The binder covered a surface of the Sporichthya acyl-CoA thioesterase made up of an exposed β-strand, the helix beside it and the neighbouring loops.

Target sequence: MPAHLITCQVRWVDMDAYRHVNNTIYFRYCEQARTQMLGFEGSAEAEVRSRTPDPEAEPTDGHVLISADMEYKRPLVYRNNRAVEVQSWVTRIGNSSFDLAHRIVAPGDLGPEARHFAACFSTMVAVDKAAQRSRKLRAAEVTMLEGYLDPALPVPMPGGRRGPQ

Starting minibinder, 81 residues: MSAMDRLAELLGLPDDWRERIRIRMDGGWEIRIFLDDRLVLIIEKRPGEPVAVEIGDGREPSPELIEAAAELHRELFPYLD

Structure prediction before any mutation:
């Protein structure tokens, strides 16, 4: 699959008293995946994906997560899982925005039949950090996103199942 | 006990709520929580304003529920950047 993959450690400090990972921590796994996949953060050291500068990039370029929708399917228990894998891909590229999907699975459980712990659908917007406004995605950004684009991958919770907003 | 655990208790969610919820974070300020795709809680916290909390069935939120909702909001909003 053309999706991005990282491994995240399940930490004992993130368990509740009943040995389940706190539901809010799942957003941290997705943040780790997103950061690695997209290589953003604003500093040159944080952009570890490539040291190939985009000549059109501006120091004020940024991205913000404007929404995230996490659906939980299986509880994550430290006793049974010391790590998870986060599979991530791009489902849509717009003019100033793009959509991401994440699946949080047991290590090695990556096939289309995998039972995931959770799935997240989110939207990012390209911004000018100084002007605090959206901006058009740069051509280099679109090219990078296209490398992960797979609108045909099954999204565990496509937007049509979001229910009342 | 986490904020989400406290909210689940105060809302009276079923014991297996952890695999049946969905959490949506929106617009820098808003959290919606669903159980089996049914809206059960809305939390909104704008800068400089008190937290606003609405239970999906229209019940008046208790002070304890408002406190737990504010805590959940603080836990989640570092991830909206």
């Amino acid at each position: 699959m053309p999706a991005h993959l990282i491994t995240c450690q399940v930490r004992w400090v993130d368990m509740d008293a009943y040995r389940h990972v706190n539901n809010t921590i799942y957003f941290r796994y997705c943040e780790q995946a997103r950061t690695q996949m997209l290589g953003f953060e604003g500093s040159a050291e944080a952009e570890v994906r490539s040291r190939t500068p985009d000549p059109e990039a501006e120091p004020t370029d940024g991205h913000v997560l404007i929404s995230a929708d996490m659906e939980y399917k299986r509880p994550l228990v430290y006793r049974n899982n010391r790590a998870v894998e986060v599979q991530s891909w791009v489902t849509r590229i717009g003019n100033s925005s793009f959509d991401l999907a994440h699946r949080i699975v047991a290590p090695g459980d990556l096939g289309p039949e995998a039972r995931h712990f959770a799935a997240c659908f989110s939207t990012m917007v390209a911004v000018d950090k100084a002007a605090q406004r959206s901006r058009k995605l740069r051509a280099a950004e679109v090219t990078m996103l296209e490398g992960y684009l797979d609108p045909a991958l099954p999204v565990p919770m496509p937007g049509g199942r979001r229910g009342p907003q | 006990m986490s904020a989400m655990d406290r909210l689940a208790e105060l809302l009276g969610l079923p014991d297996d709520w952890r695999e049946r919820i969905r959490i949506r974070m929106d617009g820098g300020w808003e959290i919606r929580i669903f159980l089996d795709d049914r809206l059960v809680l809305i939390i909104e916290k704008r800068p400089g304003e008190p937290v606003a909390v609405e239970i999906g069935d229209g019940r008046e939120p208790s002070p304890e529920l408002i406190e737990a909702a504010a805590e959940l909001h603080r836990e989640l909003f570092p991830y909206l950047d």

The binder's first strand paired, backbone to backbone, with target residues A68, M70 and Y72, while its second helix lay across target T24, F27 and L65. All structures and changes in binding described here came from computation, and none was measured.

## Mutant 1: I21Y and L72M

Judged against the starting design, the I21Y/L72M mutant's predicted hold on the target was far looser. On the binder's first strand, Y21 kept the backbone hydrogen bond and packing with target Y72, while in the second helix M72 grazed target N23 instead of T24. The binder shifted, losing salt bridges to target D16 and D69. The bulky tyrosine may have displaced it, although neither mutation was tested alone.

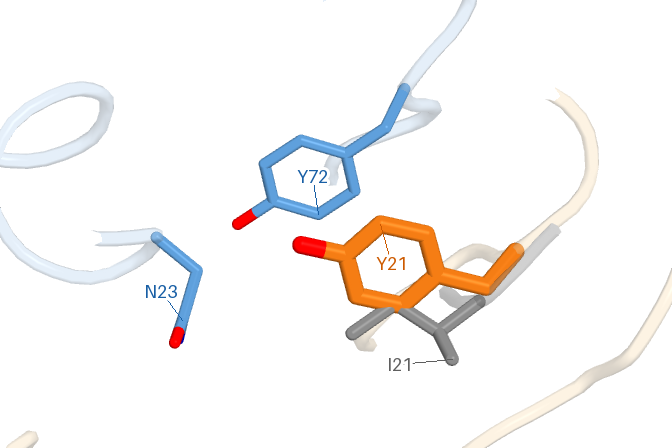
I21Y near target N23 and Y72, with the old side chain gray, the new one orange and target residues blue. Throughout, dashed lines are the polar contacts of just the one model drawn; only those that persist from model to model count as bonds in the text.

## Mutant 2: I21L and M25L

Following I21L and M25L, the complex showed improved predicted binding. Both strand positions kept their backbone hydrogen bonds and extended their packing: L21 reached target N23 as well as Y72, and L25 reached target A68 as well as F27. Binder R18 also gained a hydrogen bond to target H20. Leucine plausibly fitted this surface more closely, but the credit could not be divided. This mutant became the current lead.

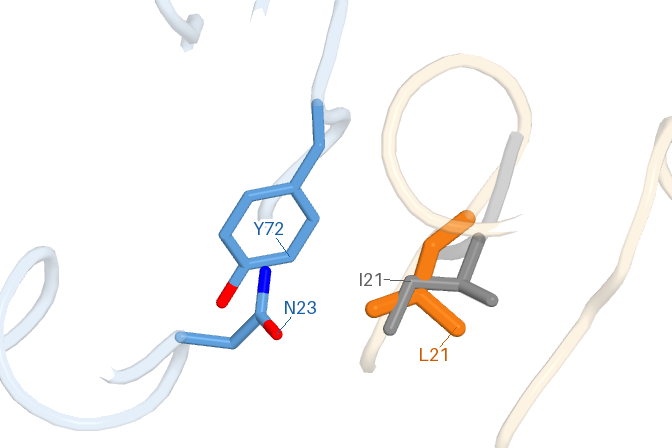
I21L beside target N23 and Y72.

## Mutant 3: M4R and Y79L

With M4R and Y79L, modelled binding suffered greatly. R4, in the binder's first helix, added a salt bridge to target D16 and a hydrogen bond to N22. In the second helix, however, L79 touched only target F27, where tyrosine had also covered R28 and E31. That smaller footprint, or binder R18's lost contact with target H20, may have outweighed the gains.

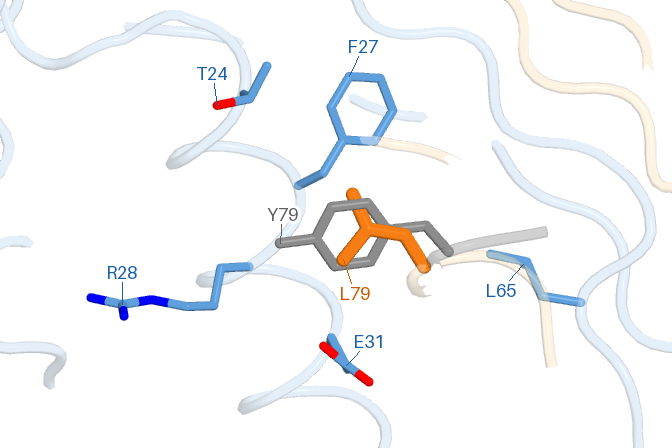
Y79L among target T24, F27, R28, E31 and L65.

## Mutant 4: L21H and L25Q

Relative to the current lead, the L21H/L25Q mutant was predicted to grip far more weakly. The leucines had rested against target Y72 and F27, respectively, and without them the binder could not be placed reliably. Polar side chains probably suited these aromatic neighbours poorly.

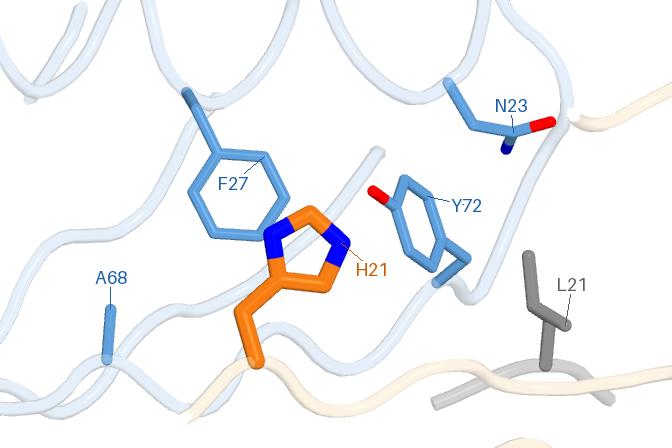
L21H laid onto the earlier pose, with target N23, F27, A68 and Y72.

## Mutant 5: R74A

After R74A, computed binding improved. Neither arginine nor alanine at this position in the binder's second helix touched the target consistently, and binder L25 lost its packing against target A68, so the contacts did not explain the gain. The mutant became the current lead, carrying I21L and M25L forward.

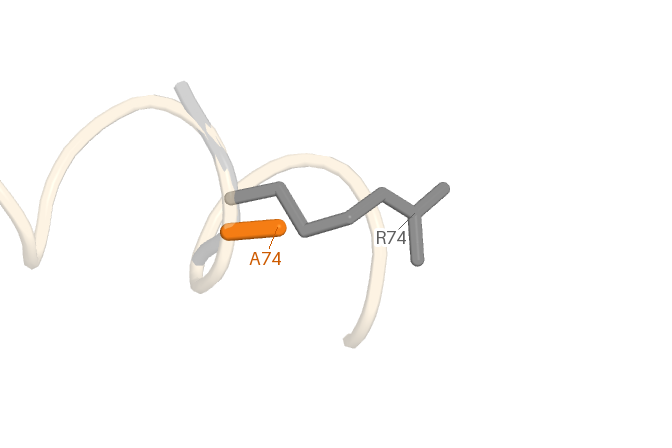
R74A, with no target residue close enough to be drawn.

## Mutant 6: R24Q and Y79W

Predicted binding fell sharply with R24Q and Y79W. On the binder's strand, Q24 added a hydrogen bond to target D69. W79, however, made no lasting contact, whereas tyrosine had lain along the target helix and hydrogen-bonded to the backbone of its R28. The larger indole may not have fitted, though its effect was not isolated.

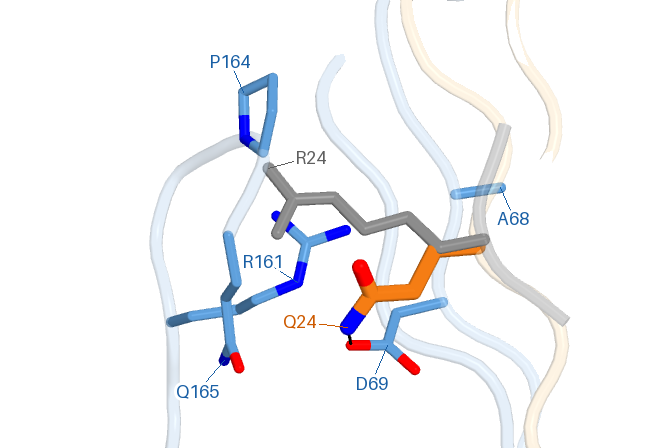
R24Q near target A68, D69 and R161.

## Mutant 7: L80F

The L80F mutant's modelled hold was about as firm as that of the current lead, which was retained. Near the end of the binder's second helix, leucine had touched target L65, I66 and S67, whereas phenylalanine found no stable partner. Binder Y79 also lost contact with target F27 and R28. Why these losses cost so little was unclear.

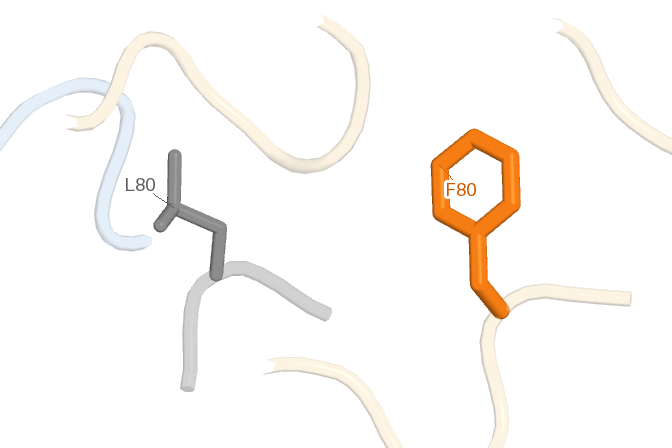
L80F, with the old binder laid onto the new pose and no target residue near enough to draw.

## Mutant 8: L21I and L80Y

Following L21I and L80Y, the complex showed severely impaired predicted binding. Restoring isoleucine at binder position 21 removed the packing against target N23, and Y80 kept only target L65 of leucine's three partners. Binder R18 also lost its hydrogen bond to target H20. Either mutation could have been responsible.

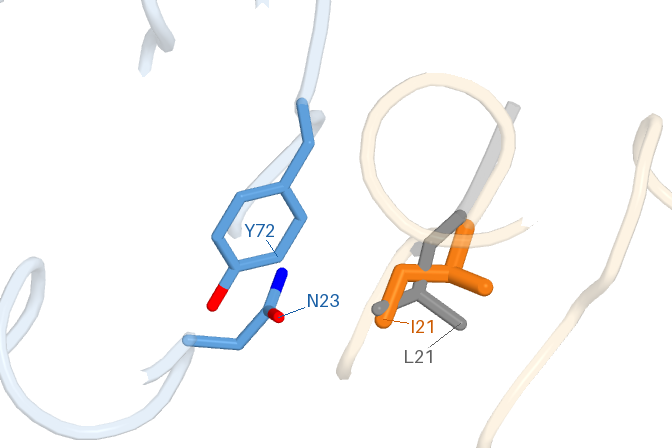
L21I beside target N23 and Y72.

## Mutant 9: L25A

With L25A alone, computed binding suffered heavily. Leucine had leaned on target F27 while its backbone bonded to target A68, and the mutant had no dependable placement. Since alanine can make the same backbone bond, the strand apparently needed a substantial hydrophobic side chain here as well.

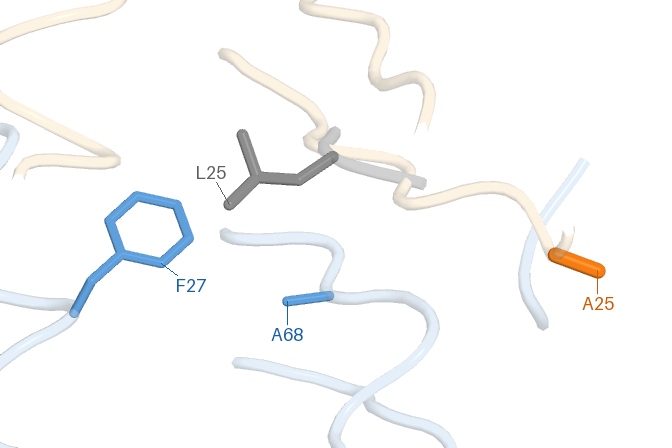
L25A laid onto the earlier pose, with target F27 and A68.

## Mutant 10: D5Y

Against the current lead, the D5Y mutant's expected hold was essentially the same. In the binder's first helix, aspartate had sat near the like charge of target D16, whereas tyrosine rested against target Y18. Any relief of repulsion may have been small, or offset by binder R18 losing contact with target P75. The mutation was not kept.

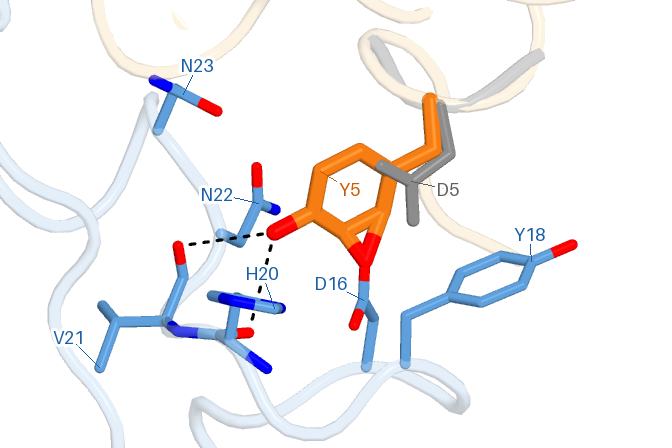
D5Y near target D16, Y18 and H20.

## Mutant 11: E19F

After E19F, modelled binding was much weaker. The glutamate, in a binder loop, had touched target P75. Phenylalanine instead met target F27, M70 and Y72 and formed the backbone bond to M70 previously made by binder I23. The binder sat differently, suggesting that the new ring had drawn the strand into a less favourable register.

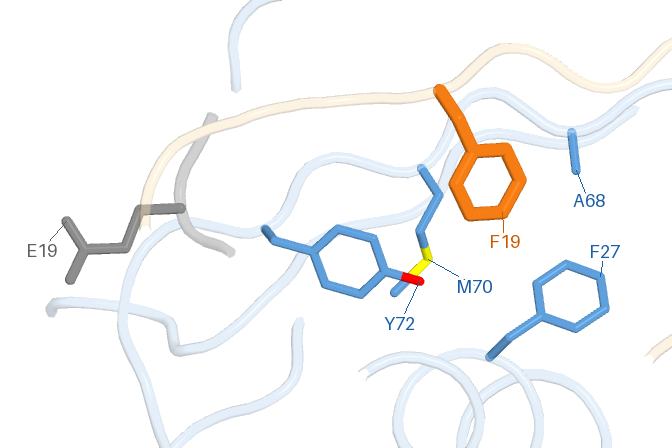
E19F, with the old binder laid onto the new pose, near target F27, A68, M70 and Y72.

## Mutant 12: R22T

Predicted binding suffered with R22T. From the binder's strand, arginine had lain against target D69 and E71 and formed a salt bridge with D69. Threonine touched only target P158, and binder L21 lost contact with target N23. A short, neutral side chain presumably could not complement the acidic pair.

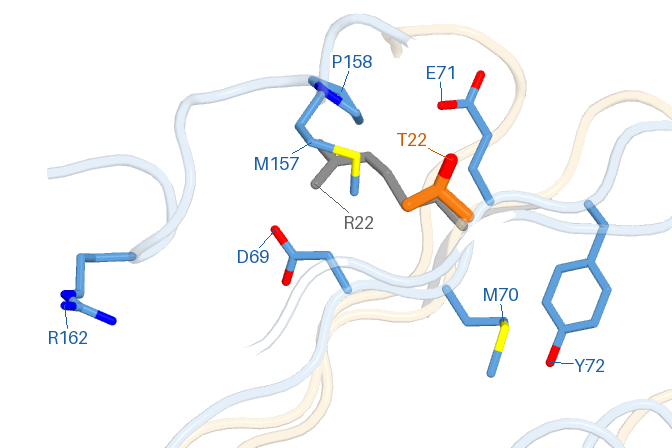
R22T near target D69, E71 and P158.

## Mutant 13: R18F and L25Q

The R18F/L25Q mutant's computed hold was far looser than the current lead's. Binder R18 had made a salt bridge with target D16 and a hydrogen bond with H20, and binder L25 had covered target F27. No reliable arrangement emerged for the mutant, perhaps because a charged anchor and a hydrophobic one were removed together.

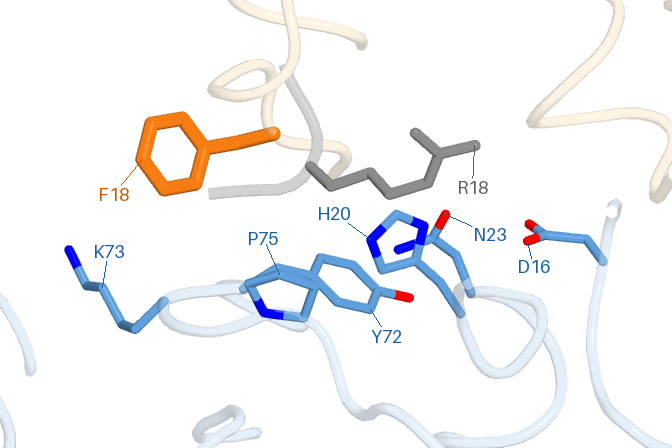
R18F laid onto the earlier pose, with target D16, H20 and P75.

## Mutant 14: L21F and L76M

Following L21F and L76M, predicted binding was greatly impaired. Both positions kept their partners, F21 meeting target N23 and Y72, and M76 target T24 and F27. Contacts changed elsewhere, including loss of the hydrogen bond from binder Y79 to target R28, and binder R24 approached the like charge of target R161. These changes did not clearly account for so large a decline.

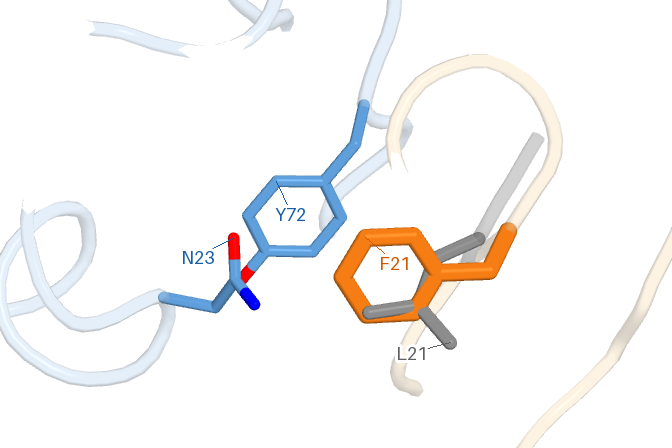
L21F beside target N23 and Y72.

## Mutant 15: D5R and L21H

With D5R and L21H, modelled binding deteriorated sharply. Arginine could in principle have attracted target D16, which aspartate had adjoined, but the binder's position was too uncertain to tell. As in mutant 4, histidine may have replaced leucine poorly against target N23 and Y72, although it was again accompanied by another mutation.

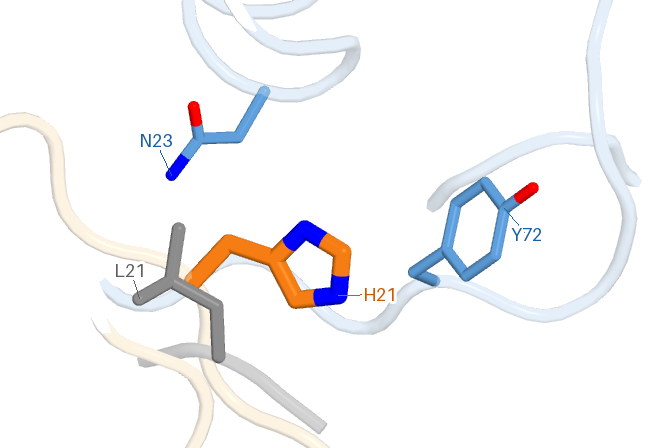
L21H beside target N23 and Y72.

## Mutant 16: L76Y

The L76Y mutant was predicted to hold the target far less firmly than the current lead. Tyrosine still touched target T24 and F27, but its neighbours in the binder's second helix lost packing, E75 against target T24 and Y79 against target F27. The larger ring probably propped the two helices apart.

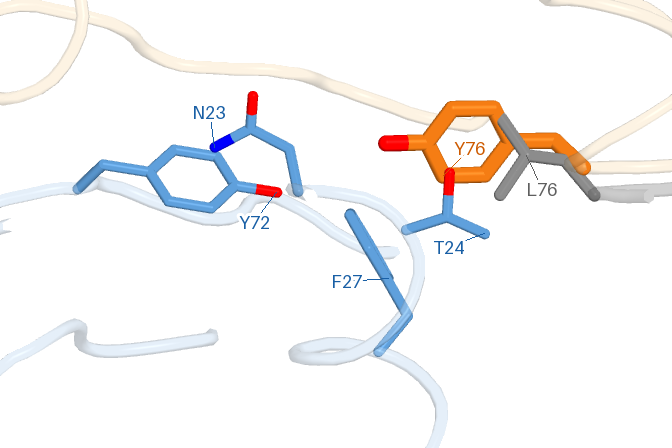
L76Y among target N23, T24, F27 and Y72.

## Mutant 17: R22Y

After R22Y, the complex showed much poorer computed binding. Tyrosine could not reproduce arginine's salt bridge to target D69, and the mutant could not be positioned with confidence. Together with R22T, this suggested that the target's acidic patch favoured a long, positively charged partner.

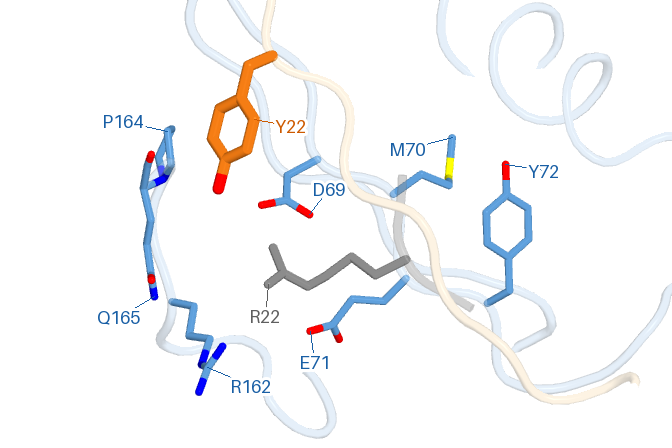
R22Y laid onto the earlier pose, with target D69, E71 and R162.

## Mutant 18: R18F

With R18F alone, predicted binding suffered severely. In the binder's loop, phenylalanine touched target N23, Y26, Y72, R74 and P75, but gave up arginine's bonds to target D16 and H20. Binder L21 and Y79 also lost packing. The new contacts apparently could not replace the polar ones, and R18F was harmful even without L25Q.

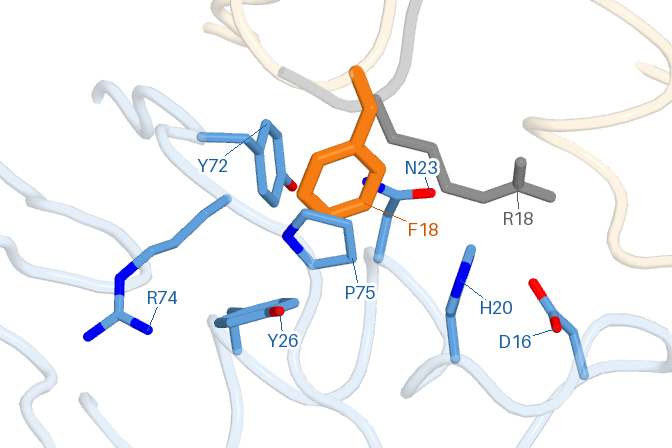
R18F among target D16, H20, Y26, Y72 and P75.

## The resulting design and its interface

The best design overall was mutant 5, which carried I21L, M25L and R74A. It was predicted to bind better than the starting design, with a confidently modelled interface.

Final sequence: MSAMDRLAELLGLPDDWRERLRIRLDGGWEIRIFLDDRLVLIIEKRPGEPVAVEIGDGREPSPELIEAAAELHAELFPYLD

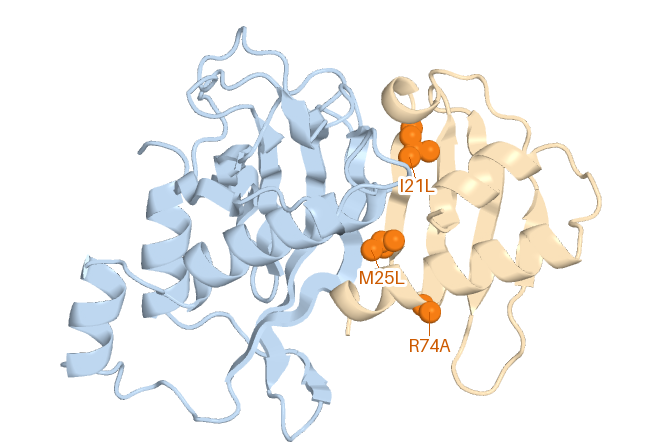
The final complex, with the target pale blue, the binder pale orange and side chains that differ from the start as orange spheres.

The predictions favoured a binder strand paired with the target's exposed strand, presenting the aliphatic side chains L21, I23 and L25 to target F27 and Y72. They also favoured two arginines, binder R18 facing target D16 and H20, and binder R22 facing target D69 and E71. In the binder's second helix, leucine suited position 76 and tyrosine appeared to suit 79, although the latter was changed only in double mutants. Alanine was preferred to arginine at binder position 74, outside the interface, while D5Y and L80F made little difference.

The changes to avoid, according to the models, were neutral replacements for binder R18 or R22, a small side chain at 25, and an aromatic ring at 19 or 76. Less certainly, because the evidence came from paired mutations, polar residues at binder positions 21 and 25 and bulky rings at 21 were also disfavoured.